Biochemist: The target is MsrB, a peptide methionine sulfoxide reductase from Brucella melitensis biotype 1.

Its sequence: MKYQKSAEAIAKLSAEQYRVTQENGTERPGTGEYLYNKEPGIYVDIVSGEPLFASSDKYESHCGWPSFTKPIERANVTELTDMSHGMVRTEVRSAHGDSHLGHVFPDGPVDRGGLRYCINSASLRFVPKDRMEAEGYGDYLDQVEG

The starting 70-residue minibinder: RSARDEFLSLMDELWELYDATGNEEVFDVIAIQWEPLSPILHKPGVDENPEYRRQIEKGVRYMRRFLASQ

A model of the two together, with the target as the first chain:
């Protein structure tokens, strides 16, 4: 099993990372660590390390959370219906870490598939392009600009 | 007053309430109402599009009811 949820990984989470990933919380809009990150690289699950999103798929949606047009590996994300507080939304979770990531919406750029993955920074760890090979993510280098 | 301006005004009220009370349900309402609508709120002509206007007005009604219950 290459990526998995472990008690060790859970024990290392900050209070905010735990609330978001394990308790389905949402980080405050405008506050996330990676909201304005424009460095080339990938975003992996903070719990399992599984690759989730690439910097090349990140775009500015003005929603206050990191936004992506697609996952880097479709098999690494799952979708669930969420019907809270008068809204029907599609929740996105990591498949192996089972972390709450955020939601997906059909209002993304039409020329890039029409989807907006609206993702909490607290669910992610950024791996810069120049560290991807060293951390075992070399297979994804062709999906990163630069 | 446009539907977009009213929505944004209610968001400001909710943030002030959250800042004053620390009530996490207030934050949940902010995040849940903002997340799906925020990209359309930035589009030109949003108040003139009937579907966007309907969605924004639904959010306005929900936030008003929530604030009235506080």
């Amino acid at each position: 099993m290459k990526y998995q949820k472990s008690a060790e990984a859970i024990a290392k989470l900050s209070a905010e990372q735990y609330r978001v990933t394990q308790e389905n919380g949402t980080e405050r809009p405008g506050t996330g660590e990676y909201l304005y990150n424009k460095e080339p690289g990938i975003y992996v699950d903070i719990v399992s390390g599984e690759p989730l999103f690439a910097s090349s798929d990140k775009y500015e949606s003005h929603c206050g959370w990191p936004s992506f047009t697609k996952p880097i590996e479709r098999a690494n994300v799952t979708e669930l219906t969420d019907m809270s507080h008068g809204m029907v939304r599609t929740e996105v979770r990591s498949a192996h870490g089972d972390s709450h990531l955020g939601h997906v919406f059909p209002d993304g750029p039409v020329d890039r598939g029409g989807l907006r993955y609206c993702i909490n920074s607290a669910s992610l760890r950024f791996v810069p392009k120049d560290r991807m090979e060293a951390e075992g993510y070399g297979d994804y280098l062709d999906q990163v600009e630069g | 007053r446009s539907a977009r301006d009213e929505f944004l005004s209610l968001m400001d009220e909710l943030w002030e309430l959250y800042d004053a009370t620390g009530n996490e349900e207030v934050f949940d309402v902010i995040a849940i109402q903002w997340e799906p609508l925020s990209p359309i709120l930035h589009k030109p002509g949003v108040d003139e599009n009937p579907e966007y206007r309907r969605q924004i007005e639904k959010g306005v009604r929900y936030m008003r009811r929530f604030l009235a219950s506080q």

Where does it sit?

Structural biologist: Mainly through its second helix, it meets target strand residues Arg89, His103, Phe105 and Arg116, and loops bearing Arg28, His62, Trp65, His85 and Met87. All structures and outcomes here are computed, not measured.

Biochemist: What does I32V/Q33Y do? Binder Ile32 touches target His85, Met87 and Arg89, while Gln33 hydrogen-bonds to the His85 backbone.

Structural biologist: It gives a large predicted gain and becomes the template for further swaps. Those contacts persist, and Tyr33 also meets target Met87. Added nonpolar contact may contribute, though neither swap is isolated.

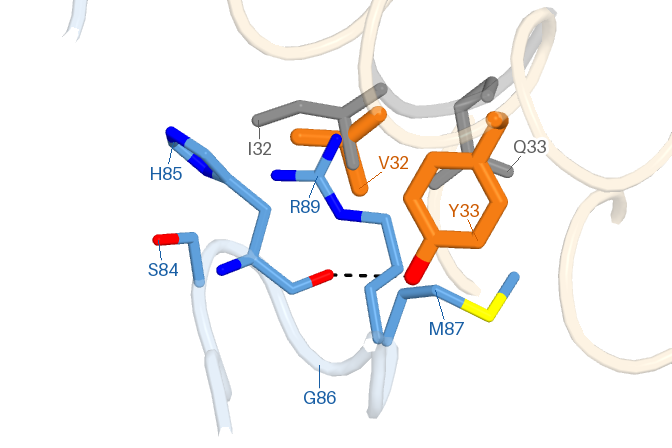
I32V/Q33Y, with old side chains gray, new ones orange, and target residues, including His85, Met87 and Arg89, blue. Each close-up shows one of several predicted models, with close polar atoms joined by dashes; only those that persist from model to model count as bonds in the text.

Biochemist: And F27Q/Y33V? Binder Phe27 lies against target Thr26, Arg28 and Pro29, and Tyr33 against Met87.

Structural biologist: This mutant is expected to be a much weaker binder. Gln27 hydrogen-bonds to target Thr26's backbone but leaves Pro29, and Val33 has no stable partner. Losing aromatic surface probably matters.

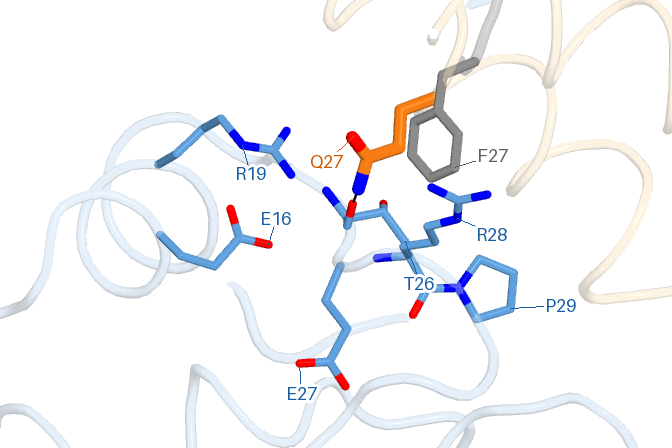
F27Q beside target Thr26, Arg28 and Pro29.

Biochemist: What about E35Y/Y62H? Binder Glu35 pairs with target Arg89 and hydrogen-bonds to His103; binder Tyr62 hydrogen-bonds to target His85.

Structural biologist: A large predicted loss. The binder cannot be placed reliably, so I can only suspect that bulky, neutral tyrosine suits the glutamate's niche poorly.

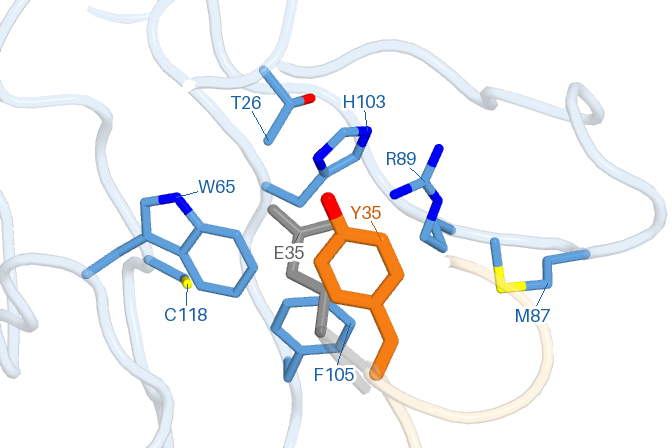
E35Y among target Trp65, Arg89, His103 and Phe105.

Biochemist: How does V32E/Y62N fare? Both original residues touch target His85.

Structural biologist: It is expected to hurt greatly. Glu32 hydrogen-bonds to the target backbone from His85 to Met87, but Asn62 disengages. The new bonds may not repay stripping water from a charge.

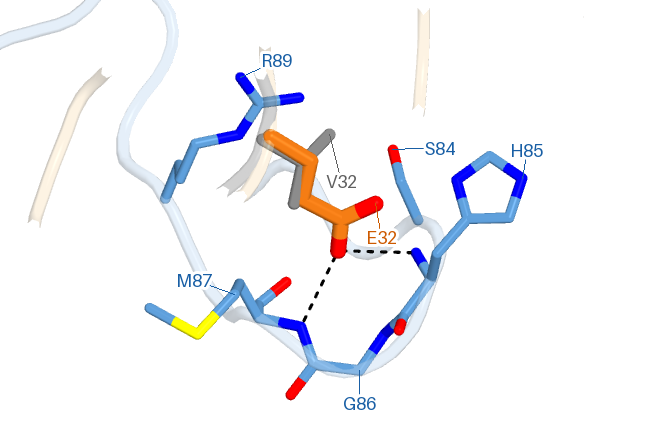
V32E near target His85, Gly86 and Met87.

Biochemist: And F27W/W34F/P36F? Binder Phe27 meets target Arg28, Trp34 hydrogen-bonds to target Cys63's backbone, and Pro36 touches target Met87 and Phe105.

Structural biologist: The predicted loss is large. Trp27 bonds to target Thr26's backbone and Phe36 keeps proline's partners, but Phe34, lacking the indole NH, drops the Cys63 bond. That, or crowding, could be responsible.

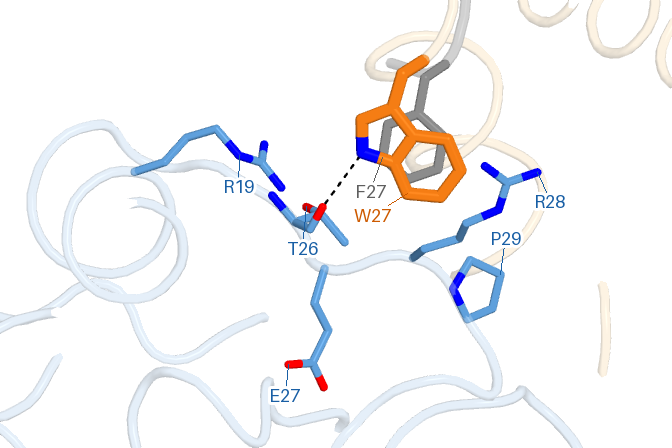
F27W beside target Thr26, Glu27, Arg28 and Pro29.

Biochemist: What of A31L/P36G/V46P? Binder Ala31 touches target Thr26, Pro36 meets target Met87 and Phe105, and Val46, in a loop, has no lasting contact.

Structural biologist: A slight predicted gain makes this the template. Leu31 also reaches target Pro29 and Trp65, Gly36 only grazes the surface, and Pro46 stays clear. Better nonpolar coverage at 31 may offset the contact lost at 36.

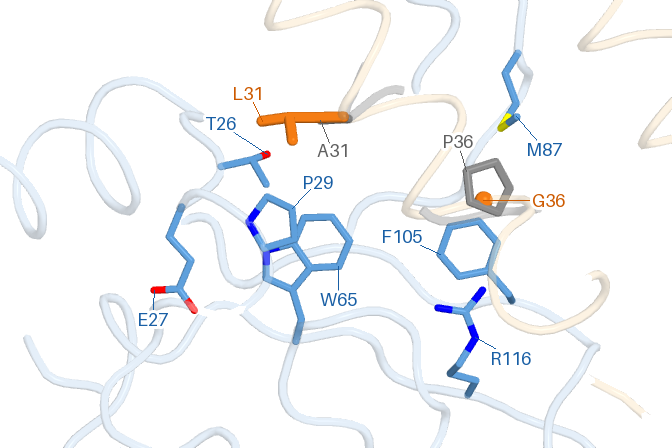
P36G and A31L with target Pro29, Trp65, Met87 and Phe105.

Biochemist: And Y33T/L37Y? Binder Tyr33 and Leu37 both rest on target Met87.

Structural biologist: Expect a much weaker binder. Both replacements merely brush Met87, and position 33 loses its bond to target His85, suggesting a looser hold on that loop.

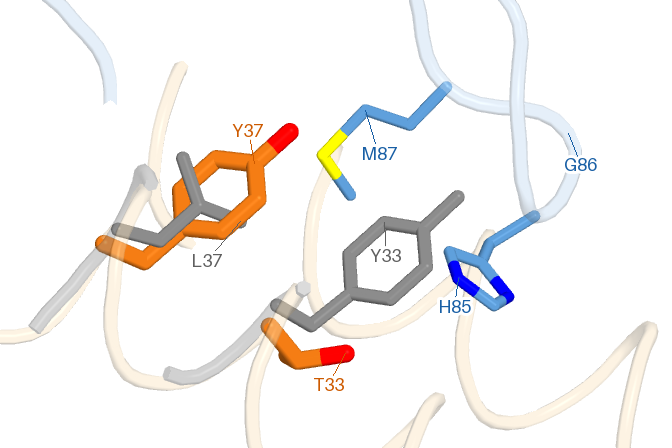
Y33T/L37Y near target His85, Gly86 and Met87.

Biochemist: How about L31I/P39D? Binder Leu31 covers target Thr26, Pro29 and Trp65; Pro39 touches target Cys63 and Arg116.

Structural biologist: It is expected to help, and becomes the template. Ile31 keeps the same partners. Asp39 forms a salt bridge with target Arg116 and hydrogen-bonds to the His62 and Cys63 backbone, plausibly outweighing repulsion from target Asp107 nearby.

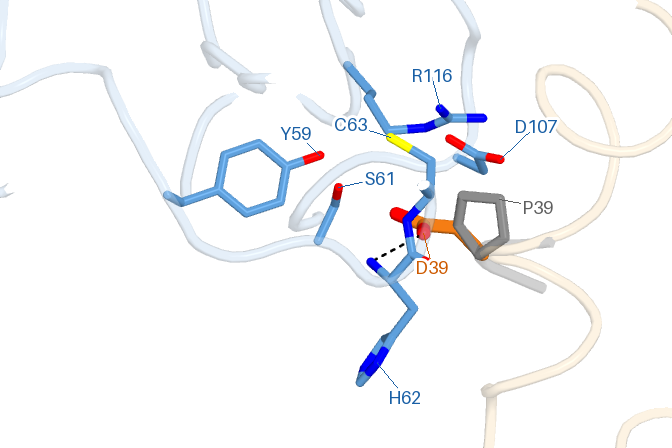
P39D among target His62, Cys63, Asp107 and Arg116.

Biochemist: And E35N/H42Y? Binder Glu35 pairs with target Arg89, and His42 touches target His62.

Structural biologist: A predicted loss. Tyr42 keeps its partner. Asn35 hydrogen-bonds to target Arg89 but gives up the salt bridge and the His103 bond, so glutamate's charge and reach probably matter.

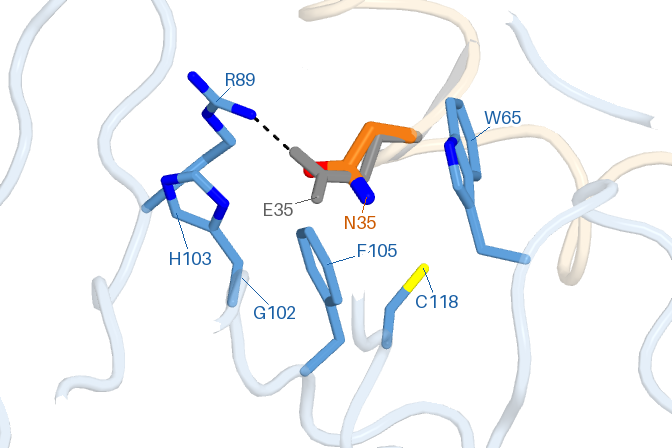
E35N with target Trp65, Arg89 and His103.

Biochemist: What does Y33M/G36P/H42F do? Binder Tyr33 bonds to target His85, Gly36 skims target Phe105, and His42 meets target His62.

Structural biologist: It is expected to hurt. Met33, Pro36 and Phe42 touch target Met87, Phe105 and His62 respectively. The missing His85 bond is one possible cause.

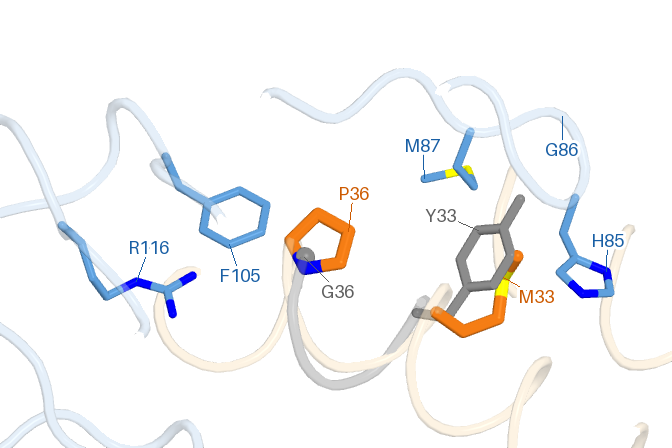
G36P and Y33M near target His85, Met87 and Phe105.

Biochemist: And Y33A/D39S? Binder Tyr33 engages target His85 and Met87, and Asp39 pairs with target Arg116.

Structural biologist: The prediction is essentially unchanged, so the template stays. Ala33 loses contact, while Ser39 bonds to target Asp107's backbone. Binder Tyr62 picks up target Met87 and the His85 backbone, which may compensate, as may relief of charge repulsion.

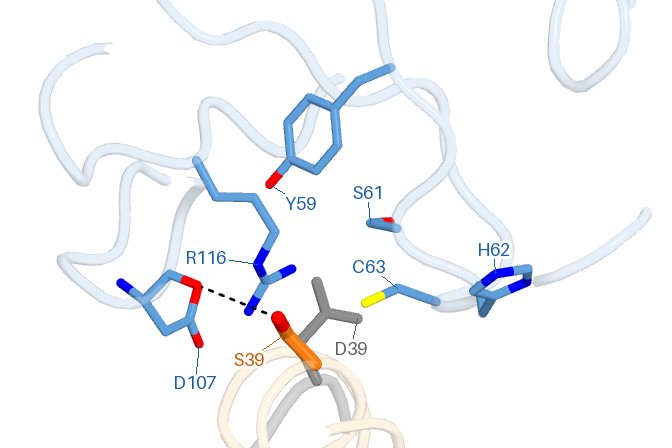
D39S beside target Asp107 and Arg116.

Biochemist: What about Y33T/D39S/H42L? The old residues engage target His85, Arg116 and His62, respectively.

Structural biologist: Here the predicted loss is large. Ser39 again bonds to target Asp107, Thr33 grazes target Met87, and Leu42 retains target His62. Comparison with the previous mutant implicates Thr33 or Leu42; threonine's branching may disfavor the helix.

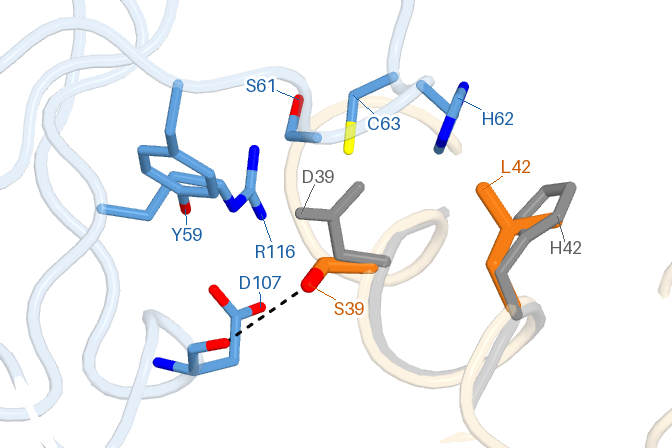
D39S and H42L with target His62, Asp107 and Arg116.

Biochemist: And V32P/Y33M? Binder Val32 and Tyr33 both contact target His85 and Met87.

Structural biologist: This is expected to be a weaker binder. Pro32 leaves Met87, and binder positions 33 and 62 lose their hydrogen bonds to His85. Proline may distort the helix here.

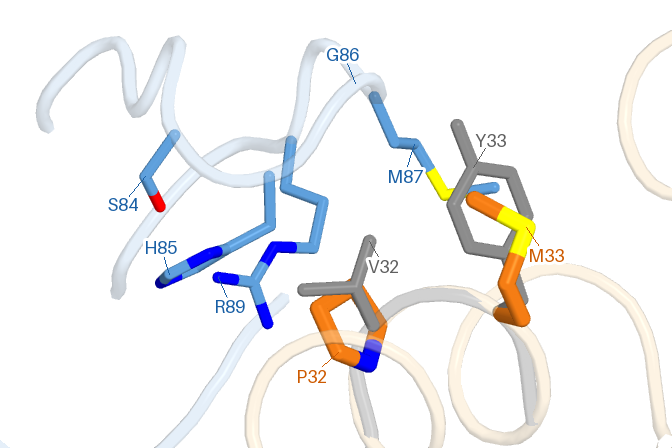
V32P/Y33M near target His85, Met87 and Arg89.

Biochemist: How does F27P/Y33T fare? Binder Phe27 now touches only target Arg28, while Tyr33 bonds to target His85.

Structural biologist: It is expected to hurt badly. No dependable placement emerges, so contacts cannot explain it.

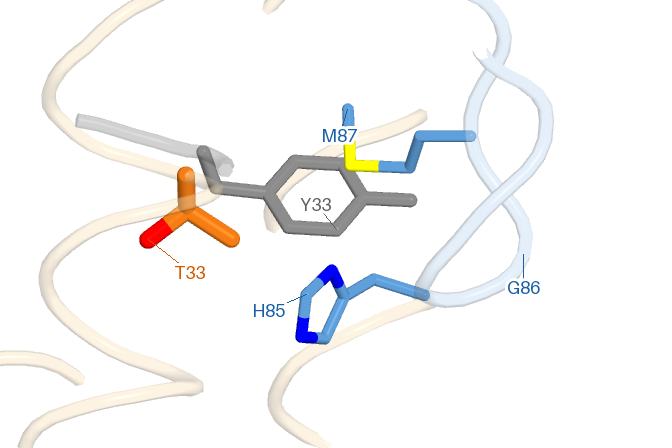
Y33T beside target His85, Gly86 and Met87.

Biochemist: And G36E/L37Y? Binder Gly36 skims target Met87, Phe105, Asp107 and Arg116; Leu37 rests on that methionine.

Structural biologist: A large predicted loss. Both newcomers touch target Met87, but binder Asp39 loses its backbone bonds to target His62 and Cys63. Extra bulk may shift the helix.

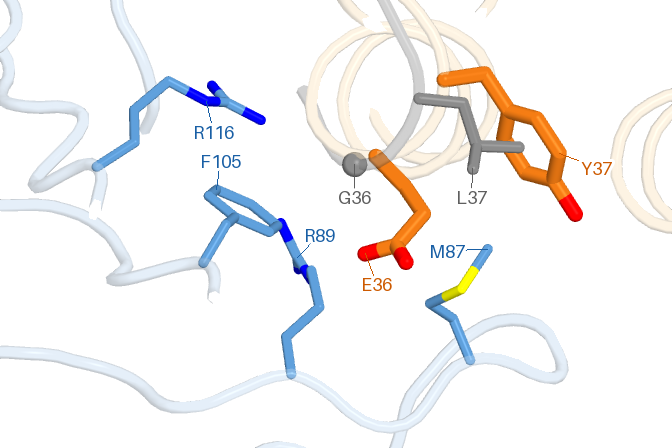
G36E/L37Y with target Met87, Phe105 and Arg116.

Biochemist: What of D28I/H42V? Binder Asp28 touches target His85, and His42 touches target His62.

Structural biologist: The mutant is expected to be a far weaker binder. Ile28 keeps its partner, but Val42 loses contact, and binder Asp39 sheds those same backbone bonds. Valine may be too short to support that end.

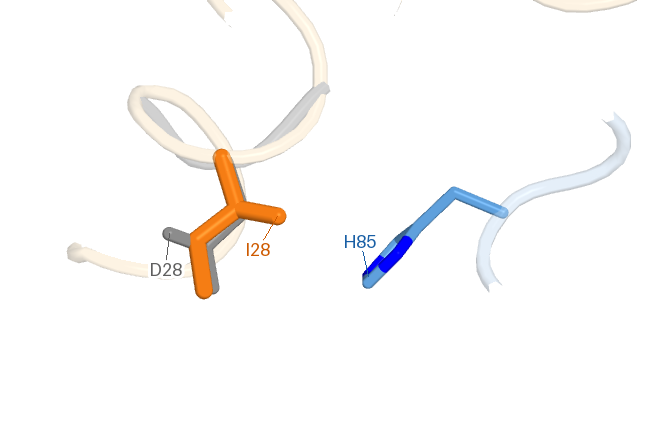
D28I beside target His85.

Biochemist: And V32Q/E35Y/L37V? Binder Val32 and Leu37 meet target Met87, and Glu35 pairs with target Arg89.

Structural biologist: The predicted loss is large, with no trustworthy placement. Both mutants containing E35Y behave this way, which casts suspicion on it without isolating it.

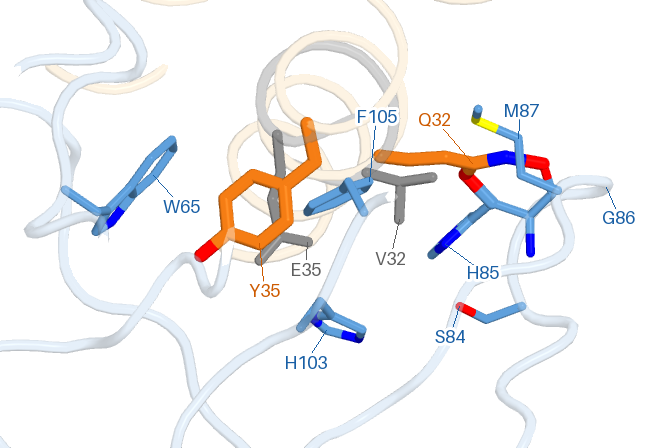
E35Y and V32Q among target Trp65, His85, Met87 and His103.

Biochemist: Which design comes out best overall?

Structural biologist: The template carrying A31I/I32V/Q33Y/P36G/P39D/V46P, a large predicted gain over the start, with a confidently modelled interface.

Its sequence: RSARDEFLSLMDELWELYDATGNEEVFDVIIVYWEGLSDILHKPGPDENPEYRRQIEKGVRYMRRFLASQ

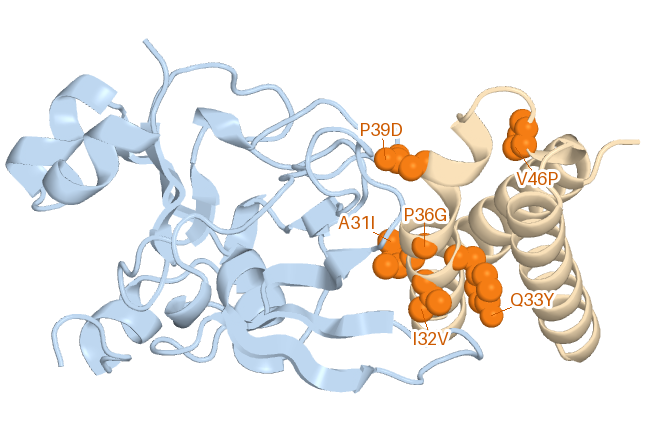
The final complex, with the target pale blue, the binder pale orange, and side chains that differ from the start as orange spheres.

Biochemist: So what does this target want from a binder?

Structural biologist: The predictions favor a second helix with Glu35 reaching target Arg89 and His103, and Trp34 against target Trp65 while bonding to the Cys63 backbone. They favor aliphatic residues at binder positions 31, 32 and 37, tyrosines at 33 and 62 along the target's His85 loop, little bulk at 36, and keeping Phe27 and His42. Binder Asp39 suits target Arg116, although serine there together with Ala33 does about as well.

They disfavor replacing Glu35, polar residues or proline at 32, threonine or valine at 33, and tyrosine at 37. Because every mutant combines swaps, these single-position preferences remain inferences.